# A nanobody against a Streptomyces RICIN domain

The target, a RICIN domain-containing protein from Streptomyces yangpuensis: MAGLVTVPAQAAPGNSGTAVSVATQNKWANIGTGKCLDVRAGSLSDSAIIQQFSCKNELHQKFWTEPLLGEPYTFITPGHAALMCVQPTTLDSHGVIVQRSCTHTDGQKWEFVWQNGGALIKNKVSGLCLADAGMPNGSRREVRQLPCTGEAGQLWLNRS

The starting binder, a 121-residue nanobody: QVQLQESGGGLVQPGGSLRLSCAASGRITNILAMSWFRQAPGKEREFVATARLITGMLFYADSVQGRFTVSRDNAKNTVYLQMNSLKPEDTAVYYCAIGKKGGGDIAPTYWGQGTQVTVSS

This is the structural model for those sequences.
Amino acid sequence: MAGLVTVPAQAAPGNSGTAVSVATQNKWANIGTGKCLDVRAGSLSDSAIIQQFSCKNELHQKFWTEPLLGEPYTFITPGHAALMCVQPTTLDSHGVIVQRSCTHTDGQKWEFVWQNGGALIKNKVSGLCLADAGMPNGSRREVRQLPCTGEAGQLWLNRS
Amino acid sequence: QVQLQESGGGLVQPGGSLRLSCAASGRITNILAMSWFRQAPGKEREFVATARLITGMLFYADSVQGRFTVSRDNAKNTVYLQMNSLKPEDTAVYYCAIGKKGGGDIAPTYWGQGTQVTVSS
Repeated sequence: MAGLVTVPAQAAPGNSGTAVSVATQNKWANIGTGKCLDVRAGSLSDSAIIQQFSCKNELHQKFWTEPLLGEPYTFITPGHAALMCVQPTTLDSHGVIVQRSCTHTDGQKWEFVWQNGGALIKNKVSGLCLADAGMPNGSRREVRQLPCTGEAGQLWLNRS
Repeated sequence: QVQLQESGGGLVQPGGSLRLSCAASGRITNILAMSWFRQAPGKEREFVATARLITGMLFYADSVQGRFTVSRDNAKNTVYLQMNSLKPEDTAVYYCAIGKKGGGDIAPTYWGQGTQVTVSS
């Protein structure tokens, strides 16, 4: 199937709404804990757990954000697992957060609500925010979705 | 079911270029993303580049940013990887992968058979 067909290779990032954009990836540090959003064990598996871990320069702590044009929502994709999207497993408070194949469902859509010191990351369907959920274990802490309160454990700040 | 066929691999000297193609056939409606991964001998498969269709966003691994370009021909359901300024560390089997919308919460991922790229003098 190798062809001589010329395909426009539009890879340049742009601020206009008509150009193909190149995504950037960031670590997301929790303001309350100082730990970074993390895919547990760097797993490539569907349904792998999203947690907090000591901040590292590993792809499973670097996430792409994909804004949707015309909507205040974004898909979030772990850097090591480019076909996955972050989503909750349930609509309920304290729901576990996982990576799953990107299906473009509303459960995979997140709104970043910027406030002093960081952003709330709020799920479109549940209306709940990514939050520190305790259970310290040295380098690891849980993340769950919780009612959005604006407390430090629910505020995330991007790092390069 | 979806079938993916990569082509365009080969042997090239450092600093050279190759263009990989991946053609999708079969039940190819509702494709959400088209991606390239690679696997060097003795290493785990790693991400190279992806094109997301709903957002138009392009993702690149840091190691290939600025050297590789992913693009797509929607009419032919084909994704390309233009690889410039190739280095010996780019030597690997390159795999095409697609995610498409399916029923339920989990979309299947389909993988190609791979094409060998070797960069050596």

Both chains are numbered sequentially, with no antibody numbering scheme. The site includes target strands bearing Trp64, Glu66, Phe75 and Thr77, a stretch around Ser21 and Ala23, and the segments Ala82 to Met84 and Ser101 to His104. The nanobody meets it with all three binding loops (CDR1, CDR2 and CDR3) and part of its framework.

Every structure and binding effect here is computed, not measured. Each step mutates the nanobody and compares the variant with the parent, the best design up to that point.

## 1. Positions 35 and 109

Lysine goes in place of Ser35 in CDR1, and valine in place of Thr109 in CDR3. The serine grazes target Leu83, and the threonine rests against it. Predicted affinity falls, and the parent stays. The variant cannot be placed reliably, so its contacts are unknown, though a long, charged lysine may suit the leucine's surroundings poorly.

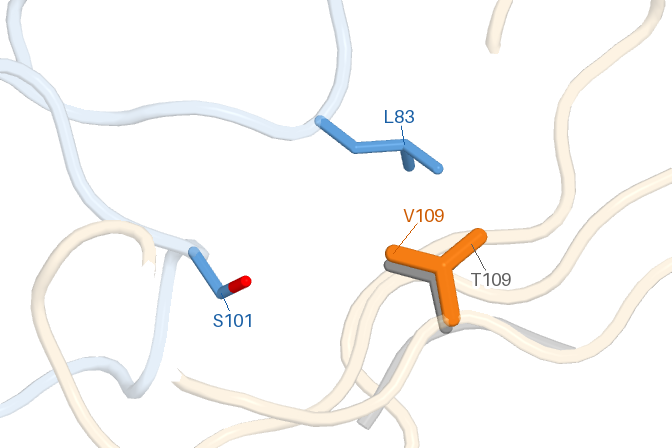
Valine (orange) in place of Thr109 (gray) near target Leu83 and Ser101 (blue), with the variant laid onto the parent's pose. Only one of the repeated predictions is pictured each time, with dashes for its possible hydrogen bonds; the text counts only contacts that most of the models share.

## 2. Positions 59 and 106

Isoleucine replaces Phe59 in CDR2, whose ring lies against target Ala23, Trp64, Glu66 and Thr77. Asparagine replaces Ile106 in CDR3, which touches target Asp46. The pair comes out behind in the prediction and is dropped. No dependable pose emerges; either mutation could cost nonpolar contact.

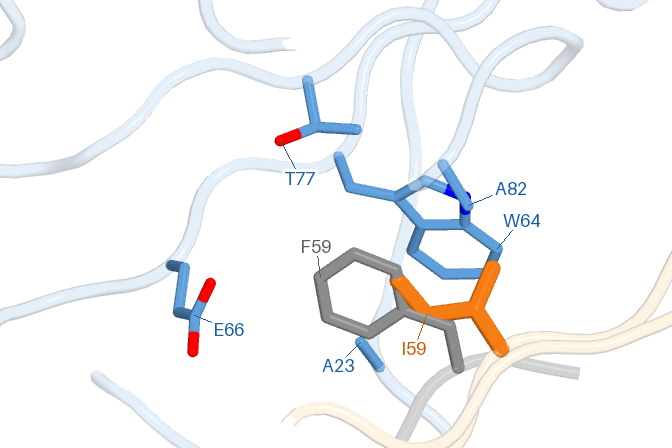
Isoleucine in place of Phe59, with target Ala23, Trp64, Glu66 and Thr77.

## 3. Positions 58 and 59

Isoleucine in place of Phe59 now accompanies threonine in place of Leu58. The leucine touches target Val20, and its backbone hydrogen-bonds to those of target Ser21 and Ala23. This variant is less likely to bind, by the model, and is set aside. Its placement is uncertain. Threonine can make the same backbone bonds, so lost side-chain packing is a plausible cause.

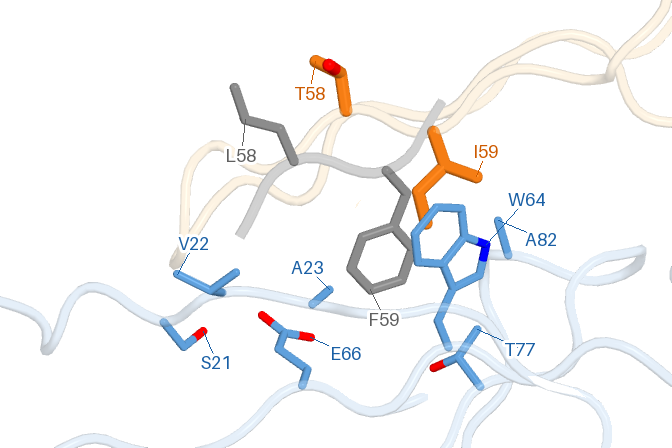
Threonine in place of Leu58 and isoleucine in place of Phe59, beside target Ser21 to Ala23, Trp64 and Glu66.

## 4. Positions 59 and 101

Tryptophan takes the place of Phe59, the ring beside target Trp64, and serine that of CDR3's Lys101, which only brushes target Thr103. The predicted effect is negative, leaving the parent unchanged. The model settles on no clear arrangement. The larger ring may fit badly, but its effect cannot be separated from the serine's.

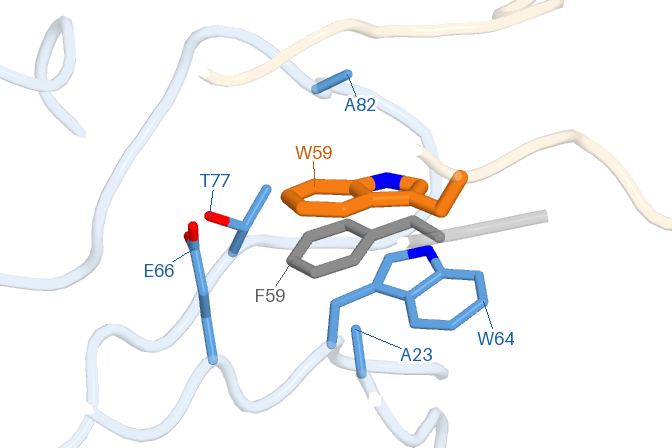
Tryptophan in place of Phe59, with target Ala23, Trp64, Glu66 and Thr77.

## 5. Positions 35 and 101

This step puts phenylalanine in place of Ser35 and histidine in place of Lys101. The old residues make only glancing contact, with target Leu83 and Thr103 respectively. The mutations are expected to hurt and are not kept. No trustworthy pose shows why, although position 35 may lack room for a large side chain, whether lysine or phenylalanine.

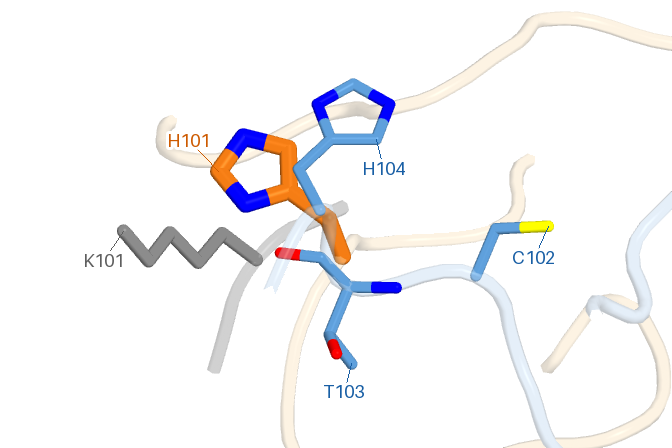
Histidine in place of Lys101 near target Cys102, Thr103 and His104, with the variant laid onto the parent's pose.

## 6. Positions 52 and 56

In CDR2, histidine replaces Arg52 and leucine replaces Gly56. The arginine forms a salt bridge with target Glu66 and hydrogen bonds with target Thr77 and the Ala82 backbone; the glycine skims target Val20 and Ser21. Predicted affinity falls sharply, and the parent stands. The variant's position is unresolved. Histidine, shorter and usually neutral, probably cannot sustain the arginine's network, and leucine may also strain the loop.

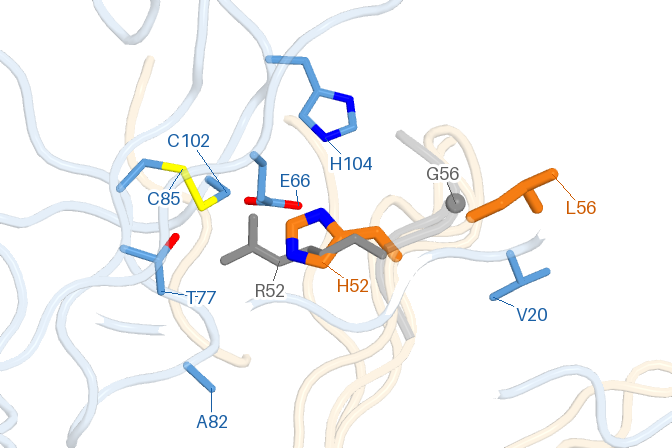
Histidine in place of Arg52 and leucine in place of Gly56, laid onto the parent's pose near target Val20, Glu66, Thr77 and Ala82.

## 7. Positions 59 and 105

Tyrosine goes in place of Phe59, next to target Trp64 and Thr77, and isoleucine in place of CDR3's Asp105, at the fringe of target Thr103. The variant comes out behind in the prediction and is discarded. With no reliable complex to inspect, either the added hydroxyl or the branched isoleucine could be responsible.

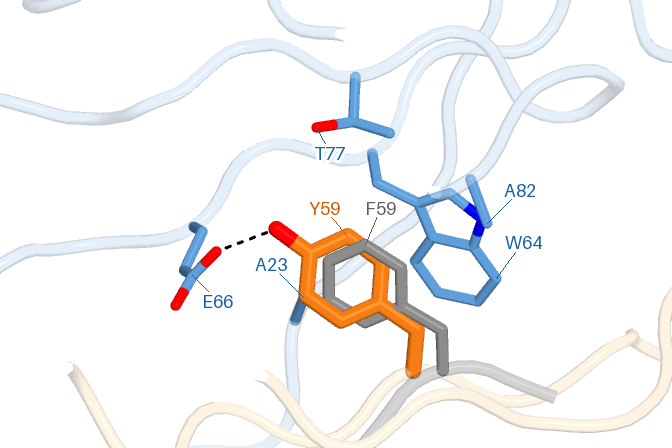
Tyrosine in place of Phe59, with target Ala23, Trp64, Glu66 and Thr77.

## 8. Positions 56 and 59

Alanine replaces Gly56, lightly touching target Val20 and Ser21, while arginine replaces Phe59 beside target Trp64 and Glu66. By the model, the result is less likely to bind, so the parent remains. The pose is again doubtful. Arginine might pair with the glutamate but gives up the aromatic ring, and alanine restricts the backbone more than glycine does.

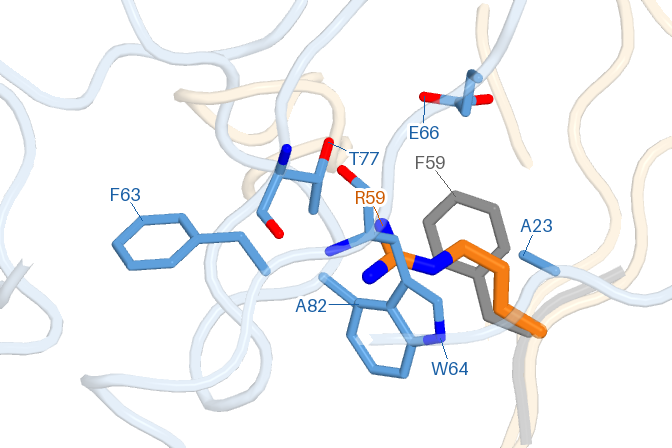
Arginine in place of Phe59 near target Trp64, Glu66 and Thr77, with the variant laid onto the parent's pose.

## 9. Position 107

The single mutation is proline in place of Ala107, a CDR3 residue whose backbone hydrogen-bonds to target Ser101. Its predicted effect is negative, and it is dropped. No firm placement is found. Proline lacks an amide hydrogen and constrains the backbone, which may disturb the loop's shape.

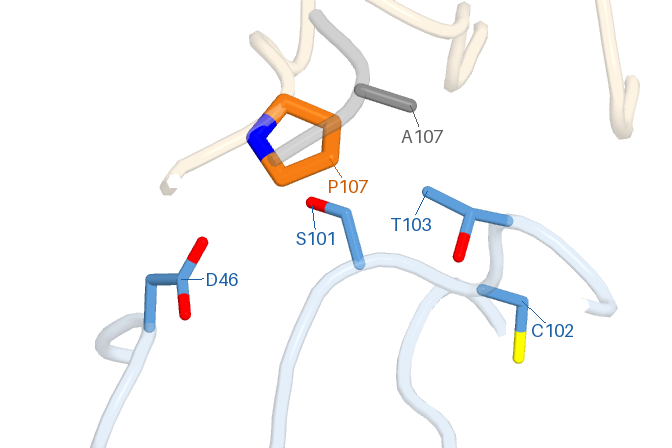
Proline in place of Ala107, with target Asp46 and Ser101 to Thr103.

## 10. Position 33

Serine goes in place of Ala33, a CDR1 residue in faint contact with target Leu83. Predicted affinity rises greatly, and this variant becomes the parent.

The serine has no lasting contact with the target. The pose shifts, however: nanobody Thr55 reaches target Leu68, and nanobody Ala107 loses its bond to target Ser101. These contacts do not explain so large a gain. The hydroxyl may act indirectly, by influencing how the loops sit.

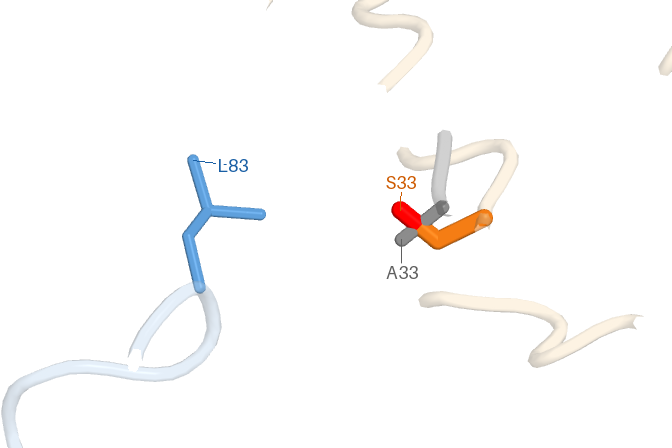
Serine in place of Ala33, near target Leu83.

## 11. Positions 53 and 54

In CDR2, alanine replaces Leu53, which has no consistent target contact, and methionine replaces Ile54, which lies against target Leu68 and His104. The pair comes out ahead in the prediction and is carried forward.

Ala53 also makes no regular contact, while Met54 keeps target His104 and trades Leu68 for Phe75. A flexible, sulfur-containing chain may suit these two rings, though the alanine could share the credit.

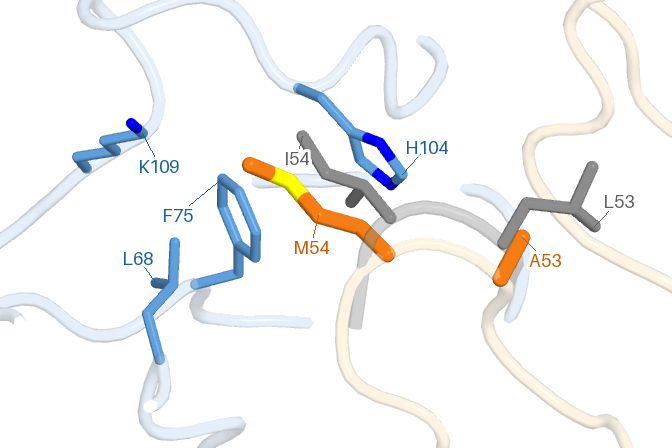
Alanine in place of Leu53 and methionine in place of Ile54, with target Leu68, Phe75 and His104.

## 12. Positions 101 and 105

CDR3 receives leucine in place of Lys101 and serine in place of Asp105. Both old residues graze target Thr103, and the aspartate also grazes target Thr105. The new variant is more likely to bind, by the model, and takes over as parent.

The pose shifts. Leu101 settles against target Thr103 and His104, the Ser105 backbone hydrogen-bonds to target Ser101, and nanobody Gly102 pairs its backbone with that of target Cys102. Nanobody Leu32 moves from target Thr103 to Leu83 and Cys102, while nanobody Phe37 and Thr55 lose target Leu83 and Phe75 respectively. Removing two charges may let CDR3 lie closer, but neither mutation is tested alone.

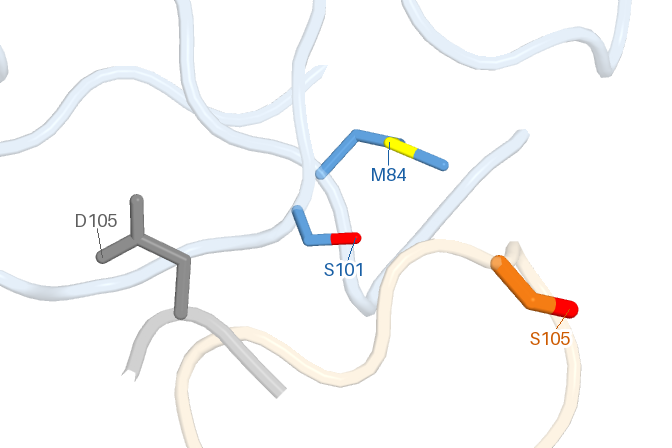
Serine in place of Asp105 near target Met84 and Ser101, with the old binder laid onto the new pose.

## 13. Positions 57 and 105

Valine replaces CDR2's Met57, which spans target Ser21, Ala23 and Glu66. Isoleucine replaces Ser105, whose backbone bonds to target Ser101. Predicted affinity falls steeply, and both are rejected.

The shorter Val57 no longer reaches target Ser21. Ile105 touches target Asp46 and Met84 but loses the hydrogen bond. Nanobody Ile106 gives up target Met84, and Thr55 gains target Leu68. The new packing apparently does not repay the losses.

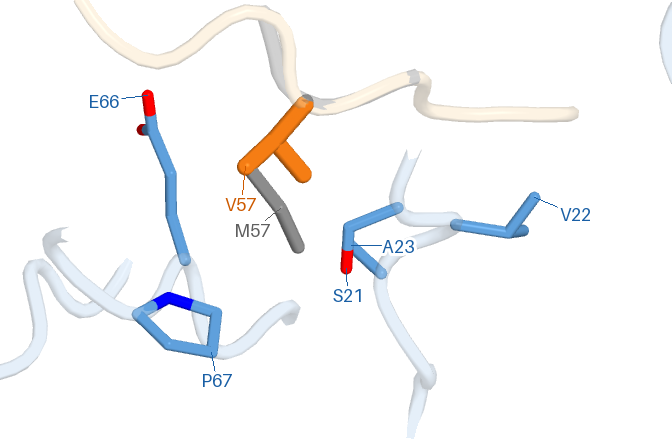
Valine in place of Met57 near target Ser21, Ala23 and Glu66, with the old binder laid onto the new pose.

## 14. Position 107

Proline goes in place of Ala107, which in this parent only brushes target Leu83. The mutation is expected to hurt, and alanine stays.

Pro107 meets target Leu83 and Ser101, but its neighbours suffer: nanobody Ile106 loses target Leu44 and Met84, and nanobody Pro108 loses target Leu83. With no hydrogen bond at stake this time, a distorted loop is the likelier explanation.

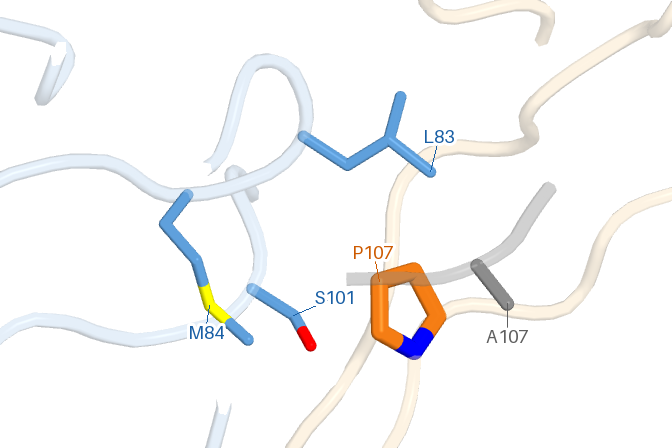
Proline in place of Ala107 near target Leu83, Met84 and Ser101, with the old binder laid onto the new pose.

## 15. Position 58

Isoleucine takes the place of Leu58, which touches target Val22 and pairs its backbone with target Ser21 and Ala23. Predicted affinity is essentially unchanged, and the parent is retained. The backbone bonds persist while the side chain switches to target Val20, suggesting that either nonpolar isomer serves.

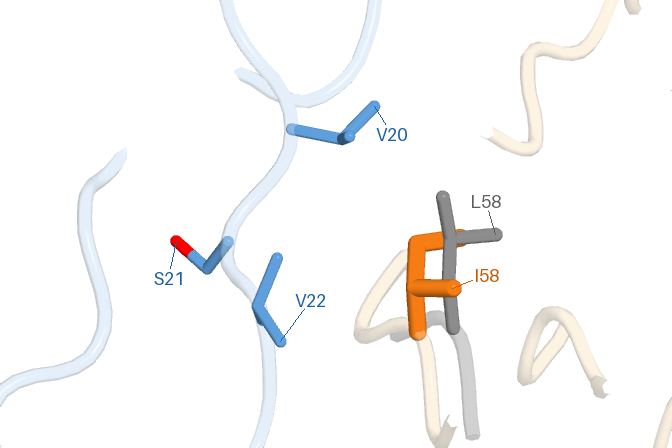
Isoleucine in place of Leu58, with target Val20, Ser21 and Val22.

## 16. Positions 28 and 107

Leucine replaces CDR1's Ile28, which makes no regular target contact, and proline replaces Ala107 at the edge of target Leu83. The variant comes out far behind in the prediction and is dropped.

Leu28 remains out of steady contact, and Pro107 lies on target Ser101 and Thr103. Nanobody Gly102 and Gly104 lose their backbone bonds to target Cys102 and Ser101. Nanobody Leu32 leaves target Leu83, although Met54 gains target Leu68. Proline may again be reshaping CDR3, but leucine could contribute.

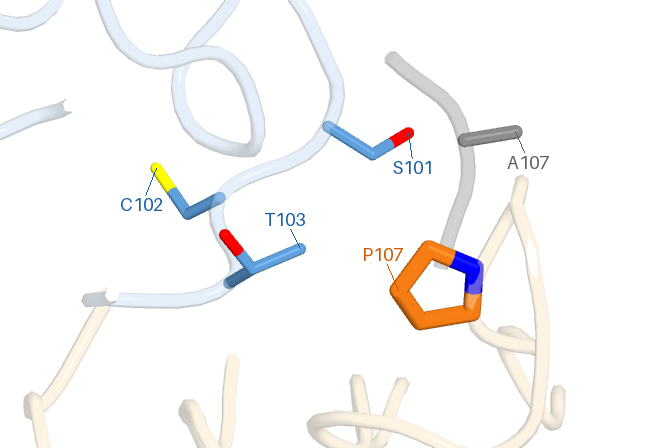
Proline in place of Ala107 near target Ser101 to Thr103, with the old binder laid onto the new pose.

## 17. Positions 102 and 107

Isoleucine goes in place of Gly102, the backbone partner of target Cys102, together with proline in place of Ala107 beside target Leu83. The predicted effect is strongly negative, so the parent holds.

Ile102 keeps no stable contact, and Pro107 touches target Ser101 and Thr103. Nanobody Leu32 loses target Leu83, Cys102 and His104, while nanobody Phe37, Arg52 and Met54 pick up target Leu83, Cys102 and Leu68 respectively. Two restrictive residues probably keep the loop from following the target's backbone.

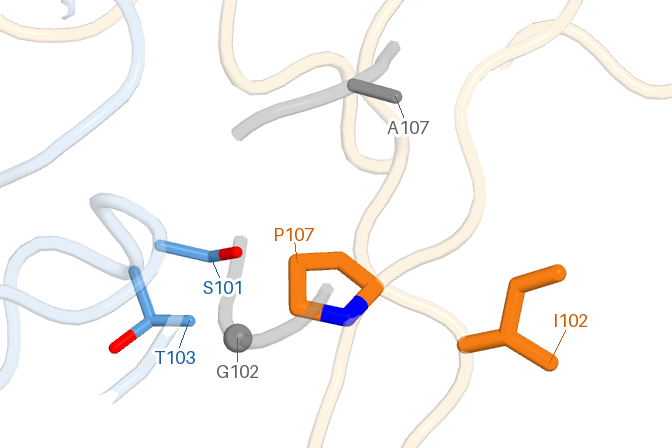
Isoleucine in place of Gly102 and proline in place of Ala107 near target Ser101 and Thr103, with the old binder laid onto the new pose.

## 18. Positions 59 and 104

Isoleucine replaces Phe59, still against target Ala23, Trp64, Glu66 and Thr77. Serine replaces CDR3's Gly104, whose backbone bonds to target Ser101. This variant is much less likely to bind, by the model, and is not adopted.

Ile59 retains only target Trp64, and Ser104 merely grazes target Leu83 and Ser101. Nanobody Gly103 takes over the Ser101 bond, Ser105 displaces Ile106 on target Met84, and Thr55 regains target Phe75. Isoleucine seems unable to cover the ring's patch, though the rearranged CDR3 may matter too.

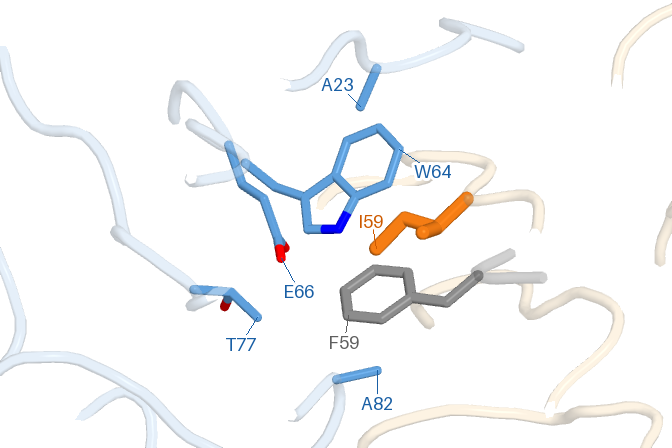
Isoleucine in place of Phe59, with target Ala23, Trp64, Glu66 and Thr77.

## The resulting design

The best design comes from step 12 and carries Ser33, Ala53, Met54, Leu101 and Ser105. Its predicted affinity is far above the starting nanobody's, and its interface is modelled with confidence.

Final sequence: QVQLQESGGGLVQPGGSLRLSCAASGRITNILSMSWFRQAPGKEREFVATARAMTGMLFYADSVQGRFTVSRDNAKNTVYLQMNSLKPEDTAVYYCAIGKLGGGSIAPTYWGQGTQVTVSS

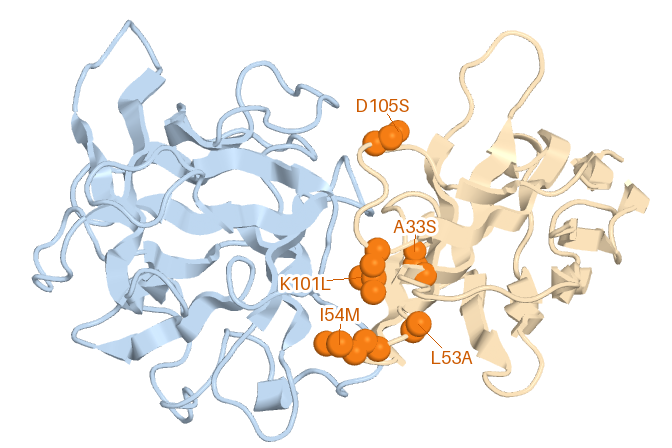
The final complex, with the target pale blue, the nanobody pale orange and the side chains that differ from the start as orange spheres.

## What the predictions favor

In CDR2, the predictions favor Arg52 to engage target Glu66, Thr77 and Ala82, and Phe59 to cover the patch around target Trp64. Every replacement of these fares worse, though always alongside another mutation. Methionines appear to suit position 54, by target Phe75 and His104, and position 57, by target Ser21. Position 58 accepts leucine or isoleucine, its backbone paired with target Ser21 and Ala23. Nanobody Thr55 adds a hydrogen bond to target Glu66, and framework Asp62 a salt bridge to target Lys62.

In CDR3, they favor nonpolar Leu101 against target Thr103 and His104, with small residues (Gly102, Gly104 and Ser105) whose backbones bond to target Ser101 and Cys102. Nanobody Ile106 covers target Leu44 and Met84, while Pro108 and Leu32 meet target Leu83. Serine is preferred to alanine at CDR1 position 33, despite making no steady contact.

The clearest thing to avoid is proline at 107, which is predicted to hurt even on its own. Bulk at nanobody positions 35, 102 and 105, and any replacement of Gly56 or Gly104, are also suspect, though that evidence comes only from paired mutations.